The target is prefoldin subunit 4 from Prymnesiaceae.

Target sequence: MGDDDVEVRWEDQQKINTFGRLNTRMHDLEDEIKEKVSKSELLDDAANEIILADDDELIRYVFGECYFEVSKDRADELLEEQKAKVDEEVETLKKELGGINDTLTNLKKQLYARFGGNINLEE

Starting nanobody, numbered sequentially along the chain: QVQLVESGGALVQPGGSLRLSCAASGFDFGLAEKRWYRQAPGKEREWVAGMVASDTPGSYEDSVKGRFTISRDDARNTVYLQMNSLKPEDTAVYYCNVWDDDDYWGQGTQVTVSS

The predicted pose of the binder on its target:
């Protein structure tokens, strides 16, 4: 026990615990966003490859463990639908991430005001 | 057992106001983050606002900043969302969420903004 430490109150401990949980969630959201952005780019690449197919050619569209042979127009529709869904998911995750970052910033300010150099919340 | 119960959803005209409540039972919120989410028909559930402690500023999604205010009543173990200047695009089911080691969600309360 250090007498030169600021006294830790129950509220301080709860803020520290919440900071830790939100920091983990923030990183998980960053990783999920990165993964979904990469998926959106792959869907764009697939759509560009379909441009090269003959208009009469059936396209092998993969769904789970199965595939379907579809027309070029149908493949374009399916890719566009998937991309729109993924892009909406990315925007939703970015909104949540922004909120978590605001909360982490506020908690960090309060905890540094209480503890100064006695706490390190930087990564 | 933990329960979160939202209330206060209603039909209102554009420009109107509502106050949503989320009461917890079997659980003390503590300083876990309290959050409001909303889900419009056919859309993903999206974050709206969050708050940890009453002395910490609330966080808000850009489209609701200046119109919505999150607050809490620790004695009643309740979190609120004051919604002003409501717009048709605010129409959604609003959900209370508390995130701790587990996610706790309420059942939702319907807000409809229509003339």
């Amino acid at each position: 026990m250090g007498d030169d430490d600021v006294e830790v109150r129950w509220e301080d401990q709860q803020k520290i615990n919440t900071f830790g949980r939100l920091n983990t969630r923030m990183h998980d959201l960053e990783d999920e966003i990165k993964e979904k952005v990469s998926k959106s780019e792959l869907l764009d690449d697939a759509a560009n490859e379909i441009i090269l197919a003959d208009d009469d050619e059936l396209i092998r569209y993969v769904f789970g463990e199965c595939y379907f042979e579809v027309s070029k127009d149908r493949a374009d529709e399916l890719l566009e639908e998937q991309k729109a869904k993924v892009d909406e998911e990315v925007e939703t995750l970015k909104k949540e991430l922004g909120g978590i970052n605001d909360t982490l910033t506020n908690l960090k300010k309060q905890l540094y005001a209480r503890f100064g150099g006695n706490i390190n919340l930087e990564e | 057992q933990v329960q979160l119960v939202e209330s206060g959803g209603a039909l209102v005209q554009p420009g109107g106001s509502l106050r949503l409540s989320c009461a917890a039972s079997g659980f003390d919120f503590g300083l876990a983050e309290k959050r409001w989410y909303r889900q419009a028909p056919g859309k993903e559930r999206e974050w709206v606002a969050g708050m940890v402690a009453s002395d910490t500023p609330g966080s808000y999604e850009d489209s609701v900043k200046g119109r919505f205010t999150i607050s809490r009543d620790d004695a009643r173990n309740t979190v609120y969302l004051q919604m002003n200047s409501l717009k048709p695009e605010d129409t959604a089911v609003y959900y209370c969420n508390v995130w701790d080691d587990d996610d706790y969600w309420g059942q939702g309360t319907q807000v409809t903004v229509s003339s």

All structures and binding effects described here come from computation rather than experiment.

## Trial 1: Gly30Ile

Gly30, in the nanobody's CDR1, makes no consistent contact with the target. With isoleucine there, predicted binding is much weaker, and the variant finds no reliable binding orientation. The loop may depend on glycine's small size or backbone freedom, both of which a β-branched residue takes away. The starting sequence remains the working design.

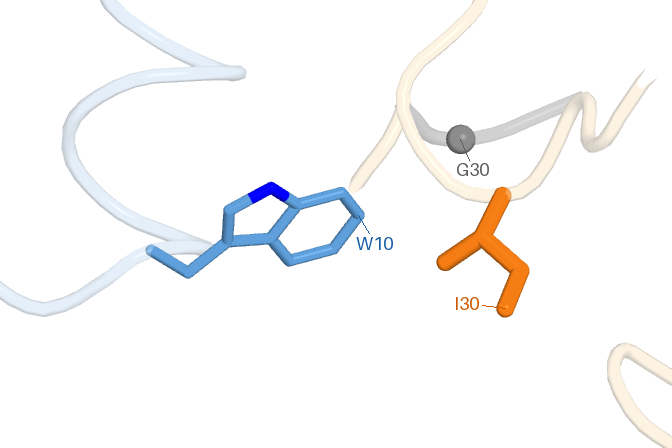
Gly30Ile overlaid on the earlier pose near target Trp10, with the old side chain gray, the new one orange and target residues blue. The close-ups each come from a single predicted structure, whose polar contacts are dashed; some don't hold up in repeat predictions, and the text doesn't count them.

## Trial 2: Asp100Leu

Asp100 in CDR3 forms a salt bridge with target Arg21. The leucine variant underperforms badly in silico and is dropped. Its placement on the target is uncertain, but a likely problem is that leucine offers arginine neither a charge nor a hydrogen-bond acceptor.

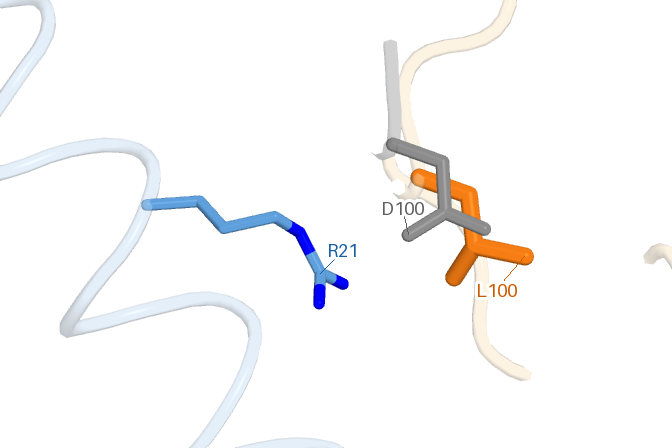
Asp100Leu overlaid on the earlier pose, with target Arg21.

## Trial 3: Asp55Leu + Asp100Glu

Asp55 in CDR2 pairs with target Lys15 and makes a backbone hydrogen bond to target Gln110, while Asp100 pairs with target Arg21. The double substitution is far inferior by the score and is not kept. No dependable complex emerges. Leucine removes one charge and glutamate extends the reach of the other, so either could be responsible.

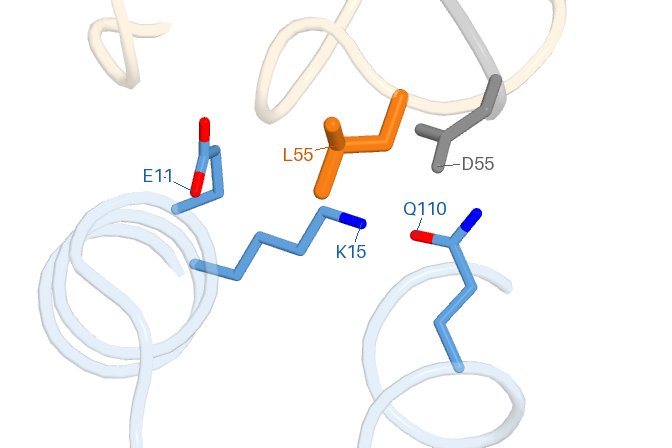
Asp55Leu overlaid on the earlier pose, with target Glu11, Lys15 and Gln110.

## Trial 4: Leu31Asn + Trp99Leu

Leu31 in CDR1 rests against target Glu11 and Gln14 and makes a backbone hydrogen bond to target Thr18. Trp99 in CDR3 lies against target Arg21. This pair is predicted to bind better and becomes the working design.

Asn31 keeps the Gln14 and Thr18 contacts, Leu99 lies against target Arg25 instead, and the nanobody's Asp101 gains a salt bridge to Arg21. Asparagine plausibly suits its polar surroundings, and removing the bulky indole may let Asp101 reach the arginine. Neither substitution can be credited alone.

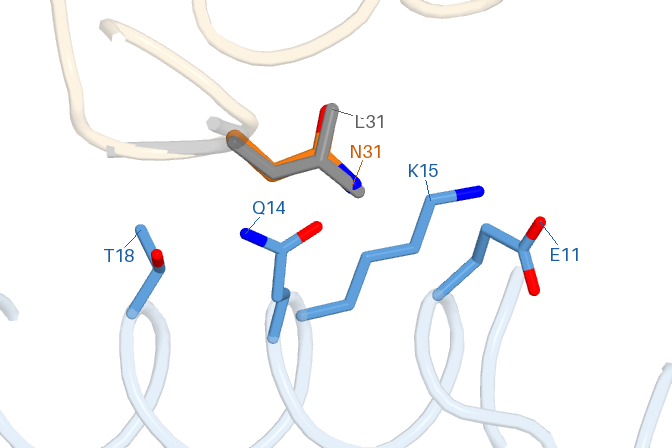
Leu31Asn with target Glu11, Gln14, Lys15 and Thr18.

## Trial 5: Ala53Ser

Ala53 in CDR2 only grazes target Lys15. Serine outperforms it in silico and joins Asn31 and Leu99 in the working design. Ser53 has the same marginal contact, so the contacts don't explain the gain, although a small polar group is reasonable beside a lysine.

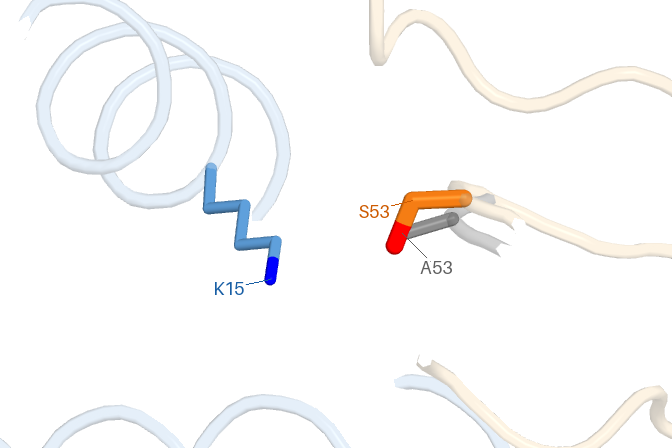
Ala53Ser with target Lys15.

## Trial 6: Gly30Phe + Asp101Asn

In the working design, Gly30 just brushes target Gln14, and Asp101 has its salt bridge to target Arg21. Predicted binding is much weaker with these substitutions, and both are discarded.

Phe30 settles against target Trp10, but neighboring Asn31 loses its contact with target Lys15 and its backbone hydrogen bond to target Thr18. Asn101 hardly reaches Arg21. The new aromatic contact apparently cannot make up for a disturbed CDR1 and a lost charge pair.

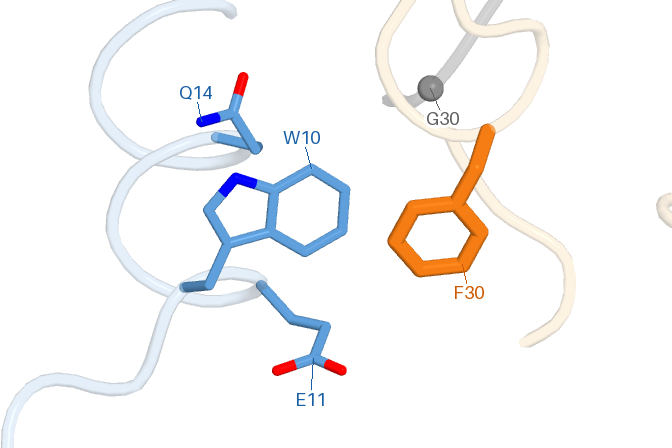
Gly30Phe with target Trp10, Glu11 and Gln14.

## Trial 7: Asp100Leu

This substitution now meets a background in which both Asp100 and Asp101 pair with target Arg21. The variant is predicted to bind far worse than the working design and is set aside. As in trial 2, no trustworthy orientation is found. The second aspartate apparently cannot compensate for a hydrophobic side chain at position 100.

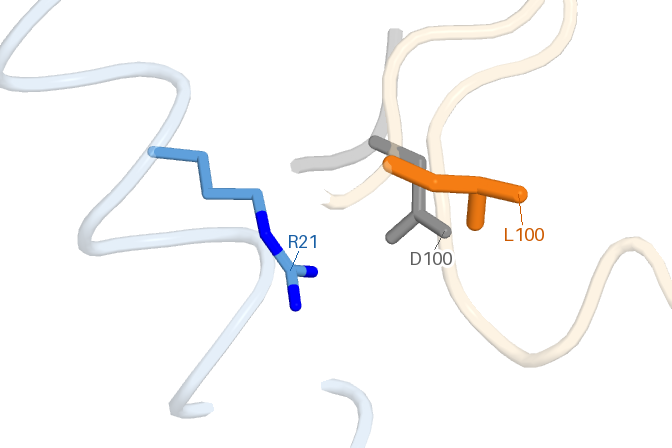
Asp100Leu overlaid on the working design's pose, with target Arg21.

## Trial 8: Arg35Met + Asp101Leu

Arg35 in CDR1 forms a salt bridge with target Glu96 but also sits near the like charge of target Arg25. Asp101 pairs with target Arg21. The combination underperforms by a wide margin in silico and is not carried forward. The complex cannot be modelled with confidence. Removing both charge pairs probably costs more than relieving the repulsion returns, though their shares cannot be separated here.

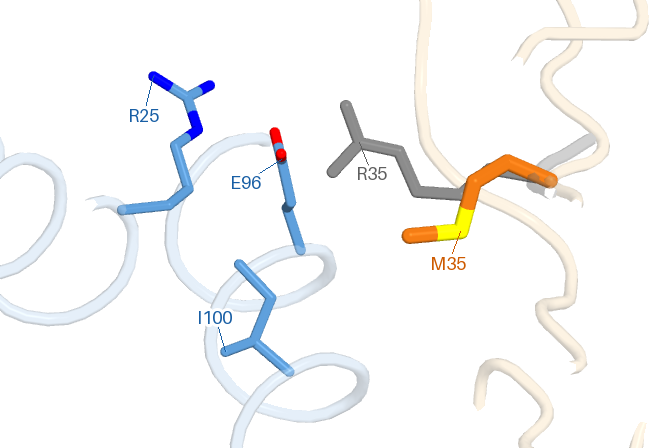
Arg35Met with target Arg25, Glu96 and Ile100.

## Trial 9: Asp55Asn

Asp55 links CDR2 to target Lys15 through a salt bridge and to target Gln110 through a backbone hydrogen bond. Asparagine is far inferior by the score, so aspartate stays. The variant has no well-defined binding mode. Because asparagine keeps nearly the same size and shape, the negative charge is probably what matters, which also fits the result with leucine in trial 3.

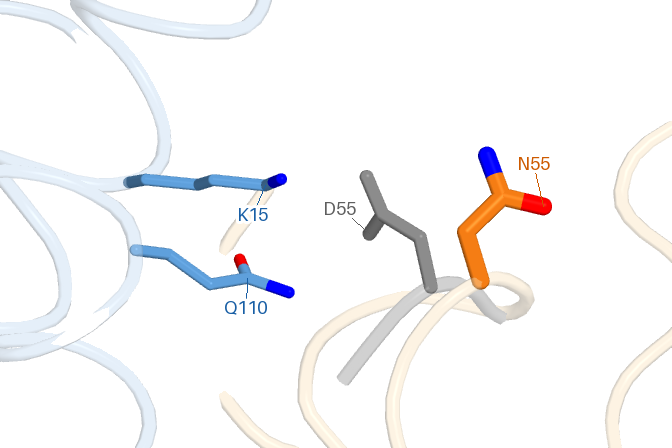
Asp55Asn overlaid on the earlier pose, with target Lys15 and Gln110.

## Trial 10: Val52Thr + Asp101Arg

Val52 in CDR2 nestles against target Thr18 and Leu107, and Asp101 pairs with target Arg21. Predicted binding becomes much weaker, and the working design is unchanged. The variant's position on the target is unresolved. Threonine puts a hydroxyl into a largely nonpolar contact, while arginine swaps attraction to Arg21 for likely repulsion. Either or both could do the damage.

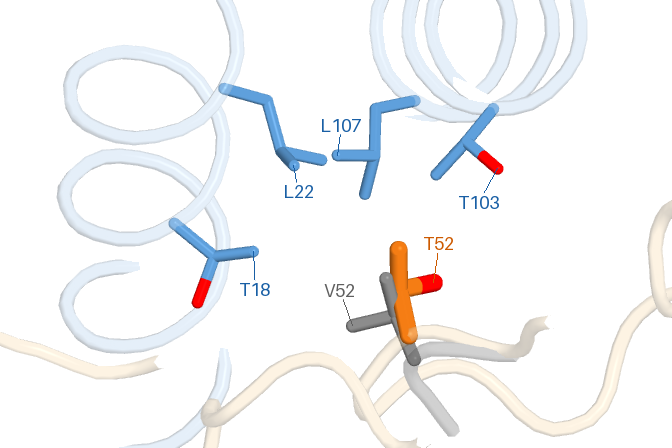
Val52Thr overlaid on the earlier pose, with target Thr18, Leu22, Thr103 and Leu107.

## Trial 11: Asp100Asn

Here Asp100, a salt-bridge partner of target Arg21, is exchanged for its neutral amide. The variant is about level by the score, and the working design keeps aspartate. Asn100 hydrogen-bonds to Arg21. Taken with the leucine trials, this suggests that position 100 needs a polar partner for the arginine but can do without a charge, at least while Asp101 is present.

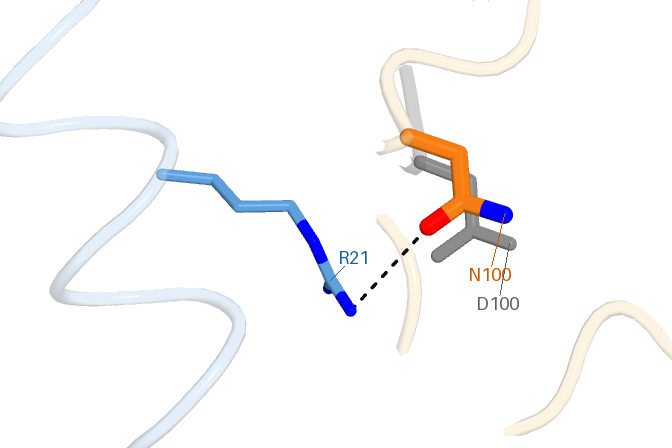
Asp100Asn with target Arg21.

## Trial 12: Arg35Met

This trial changes only Arg35, which pairs with target Glu96 and lies close to target Arg25. Methionine is predicted to bind far worse and is not adopted.

The nanobody shifts on the target, leaving Met35 in only glancing contact with target Thr18 and Arg21. Asn31 loses its contact with target Lys15, and framework Glu44 loses its backbone hydrogen bond to target Glu88. The bridge to Glu96 seems to hold the nanobody in register, outweighing any repulsion from Arg25.

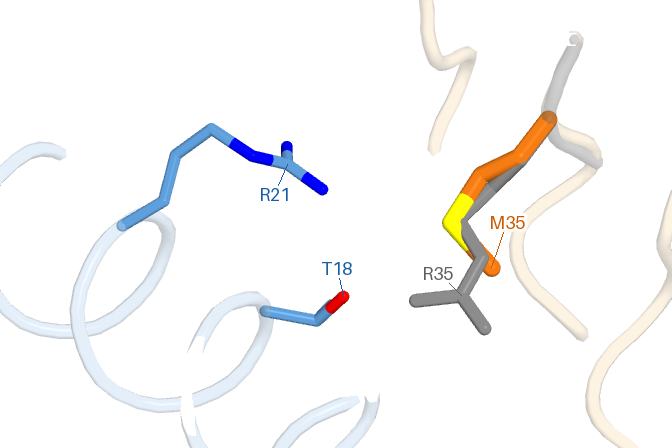
Arg35Met with target Thr18 and Arg21, the old binder overlaid on the new pose.

## Trial 13: Gly30Leu

Gly30 has only its faint contact with target Gln14. The leucine variant underperforms in silico, and glycine is retained. Leu30 scarcely meets target Trp10, while Asn31 loses its contact with target Lys15 and Asp101 loses its bridge to target Arg21. As with isoleucine and phenylalanine, a large side chain here seems to disturb more than it adds.

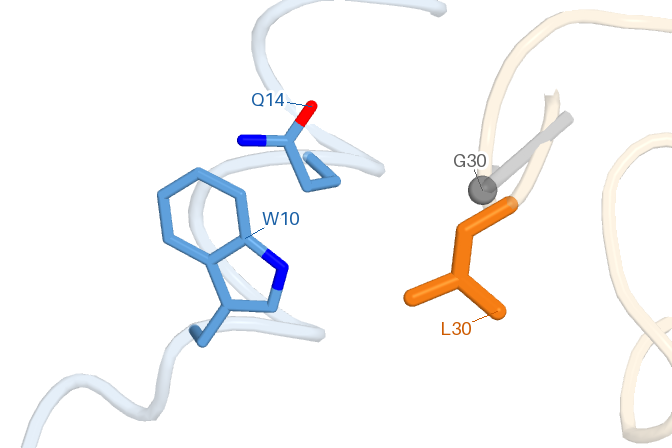
Gly30Leu with target Trp10 and Gln14.

## Trial 14: Gly30Pro + Val52Leu

Gly30 skims target Gln14, and Val52 sits against target Thr18 and Leu107. The resulting design is far inferior by the score, so neither substitution is kept.

Pro30 makes no lasting contact, and Leu52 keeps Leu107 but trades Thr18 for target Thr103. Elsewhere, Glu33 gains a hydrogen bond to Thr103, Ser59 meets target Asp102, and Leu99 meets target Leu22. However, Glu33 leaves Leu22, and Asn31 loses its hold on target Lys15 and Thr18. A stiffer CDR1, a bulkier residue 52, or both may displace the loop.

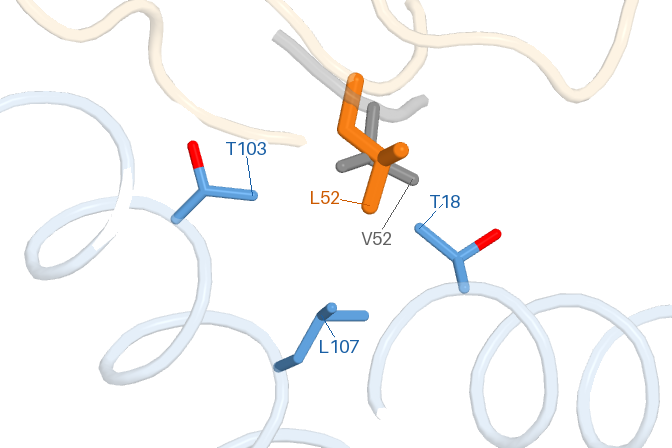
Val52Leu with target Thr18, Thr103 and Leu107.

## Trial 15: Ala32Leu

Ala32 in CDR1 makes only light contact with target Thr18. With leucine, predicted binding is much weaker, and alanine stays. The nanobody adopts a different pose, with Leu32 against target Asp102 and Thr103. The original arrangement probably has no room for the larger side chain.

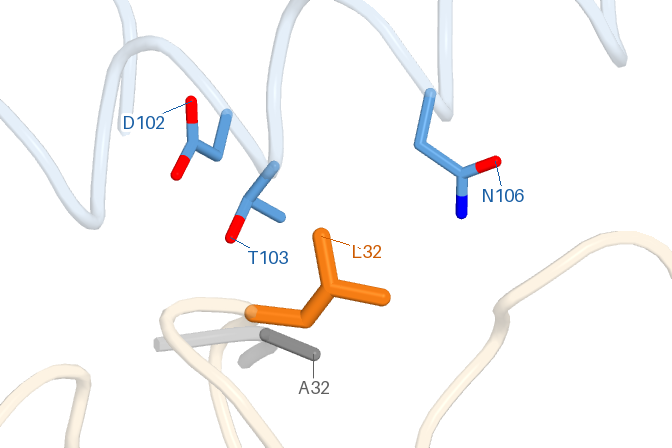
Ala32Leu with target Asp102, Thr103 and Asn106, the old binder overlaid on the new pose.

## Trial 16: Glu33Tyr

Glu33 in CDR1 lies against target Leu22 and has no salt bridge. Tyrosine is predicted to bind better and enters the working design. Tyr33 keeps the Leu22 contact and also reaches target Ile100 and Thr103. An aromatic ring likely covers this mostly nonpolar patch better than a carboxylate, which is costly to bury without a partner.

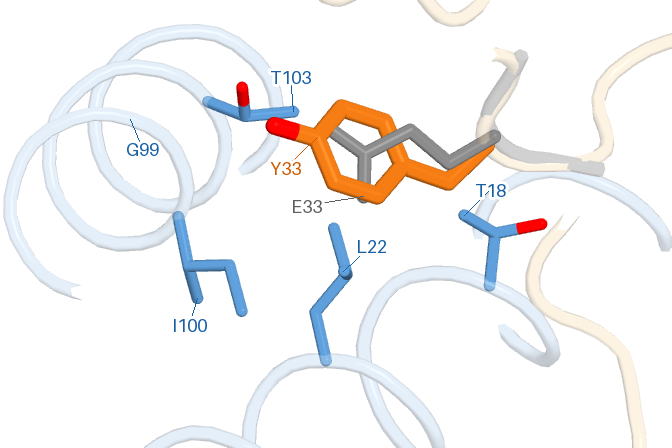
Glu33Tyr with target Thr18, Leu22, Gly99, Ile100 and Thr103.

## The resulting design

The best design overall carries Leu31Asn + Glu33Tyr + Ala53Ser + Trp99Leu. It far outperforms the starting nanobody in silico, and its interface is modelled with confidence.

Final sequence: QVQLVESGGALVQPGGSLRLSCAASGFDFGNAYKRWYRQAPGKEREWVAGMVSSDTPGSYEDSVKGRFTISRDDARNTVYLQMNSLKPEDTAVYYCNVLDDDDYWGQGTQVTVSS

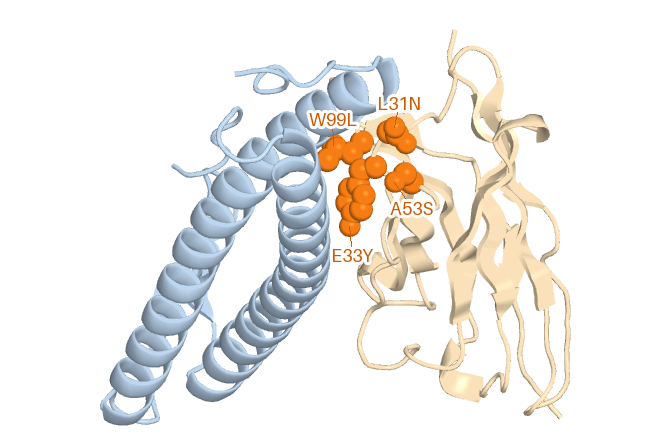
The whole final complex, with the target pale blue, the nanobody pale orange and the side chains that differ from the start as orange spheres.

## What this target wants from a binder

The predictions favor nonpolar contact with the helical surface formed by target Leu22, Ile100, Thr103 and Leu107, supported by well-placed charge pairs. On the nanobody, aromatic Tyr33 and compact Val52 cover that surface. Position 35 favors a positive side chain for target Glu96, and position 55 a negative one for target Lys15. Target Arg21 is best met by aspartate or asparagine at 100 and probably by aspartate at 101, although 101 is never changed alone.

Asn31, which hydrogen-bonds to target Glu11, Gln14 and Thr18 in the final model, is favored together with Leu99 against target Arg25. Serine is preferred to alanine at 53.

Other contacts are present but untested. In the framework, Tyr37 and Trp47 meet target Glu96, Glu46 and Glu61 pair with target Lys95, and Glu44 lies against target Glu88. In CDR2, Thr56, Pro57 and Ser59 line the target helix from Thr103 to Gln110.

The predictions argue against replacing Gly30 with a bulky residue, enlarging Ala32 to leucine, neutralizing Arg35 or Asp55, and putting a hydrophobic side chain at 100. They also give no support to new contacts won by moving CDR1 away from target Lys15 and Thr18.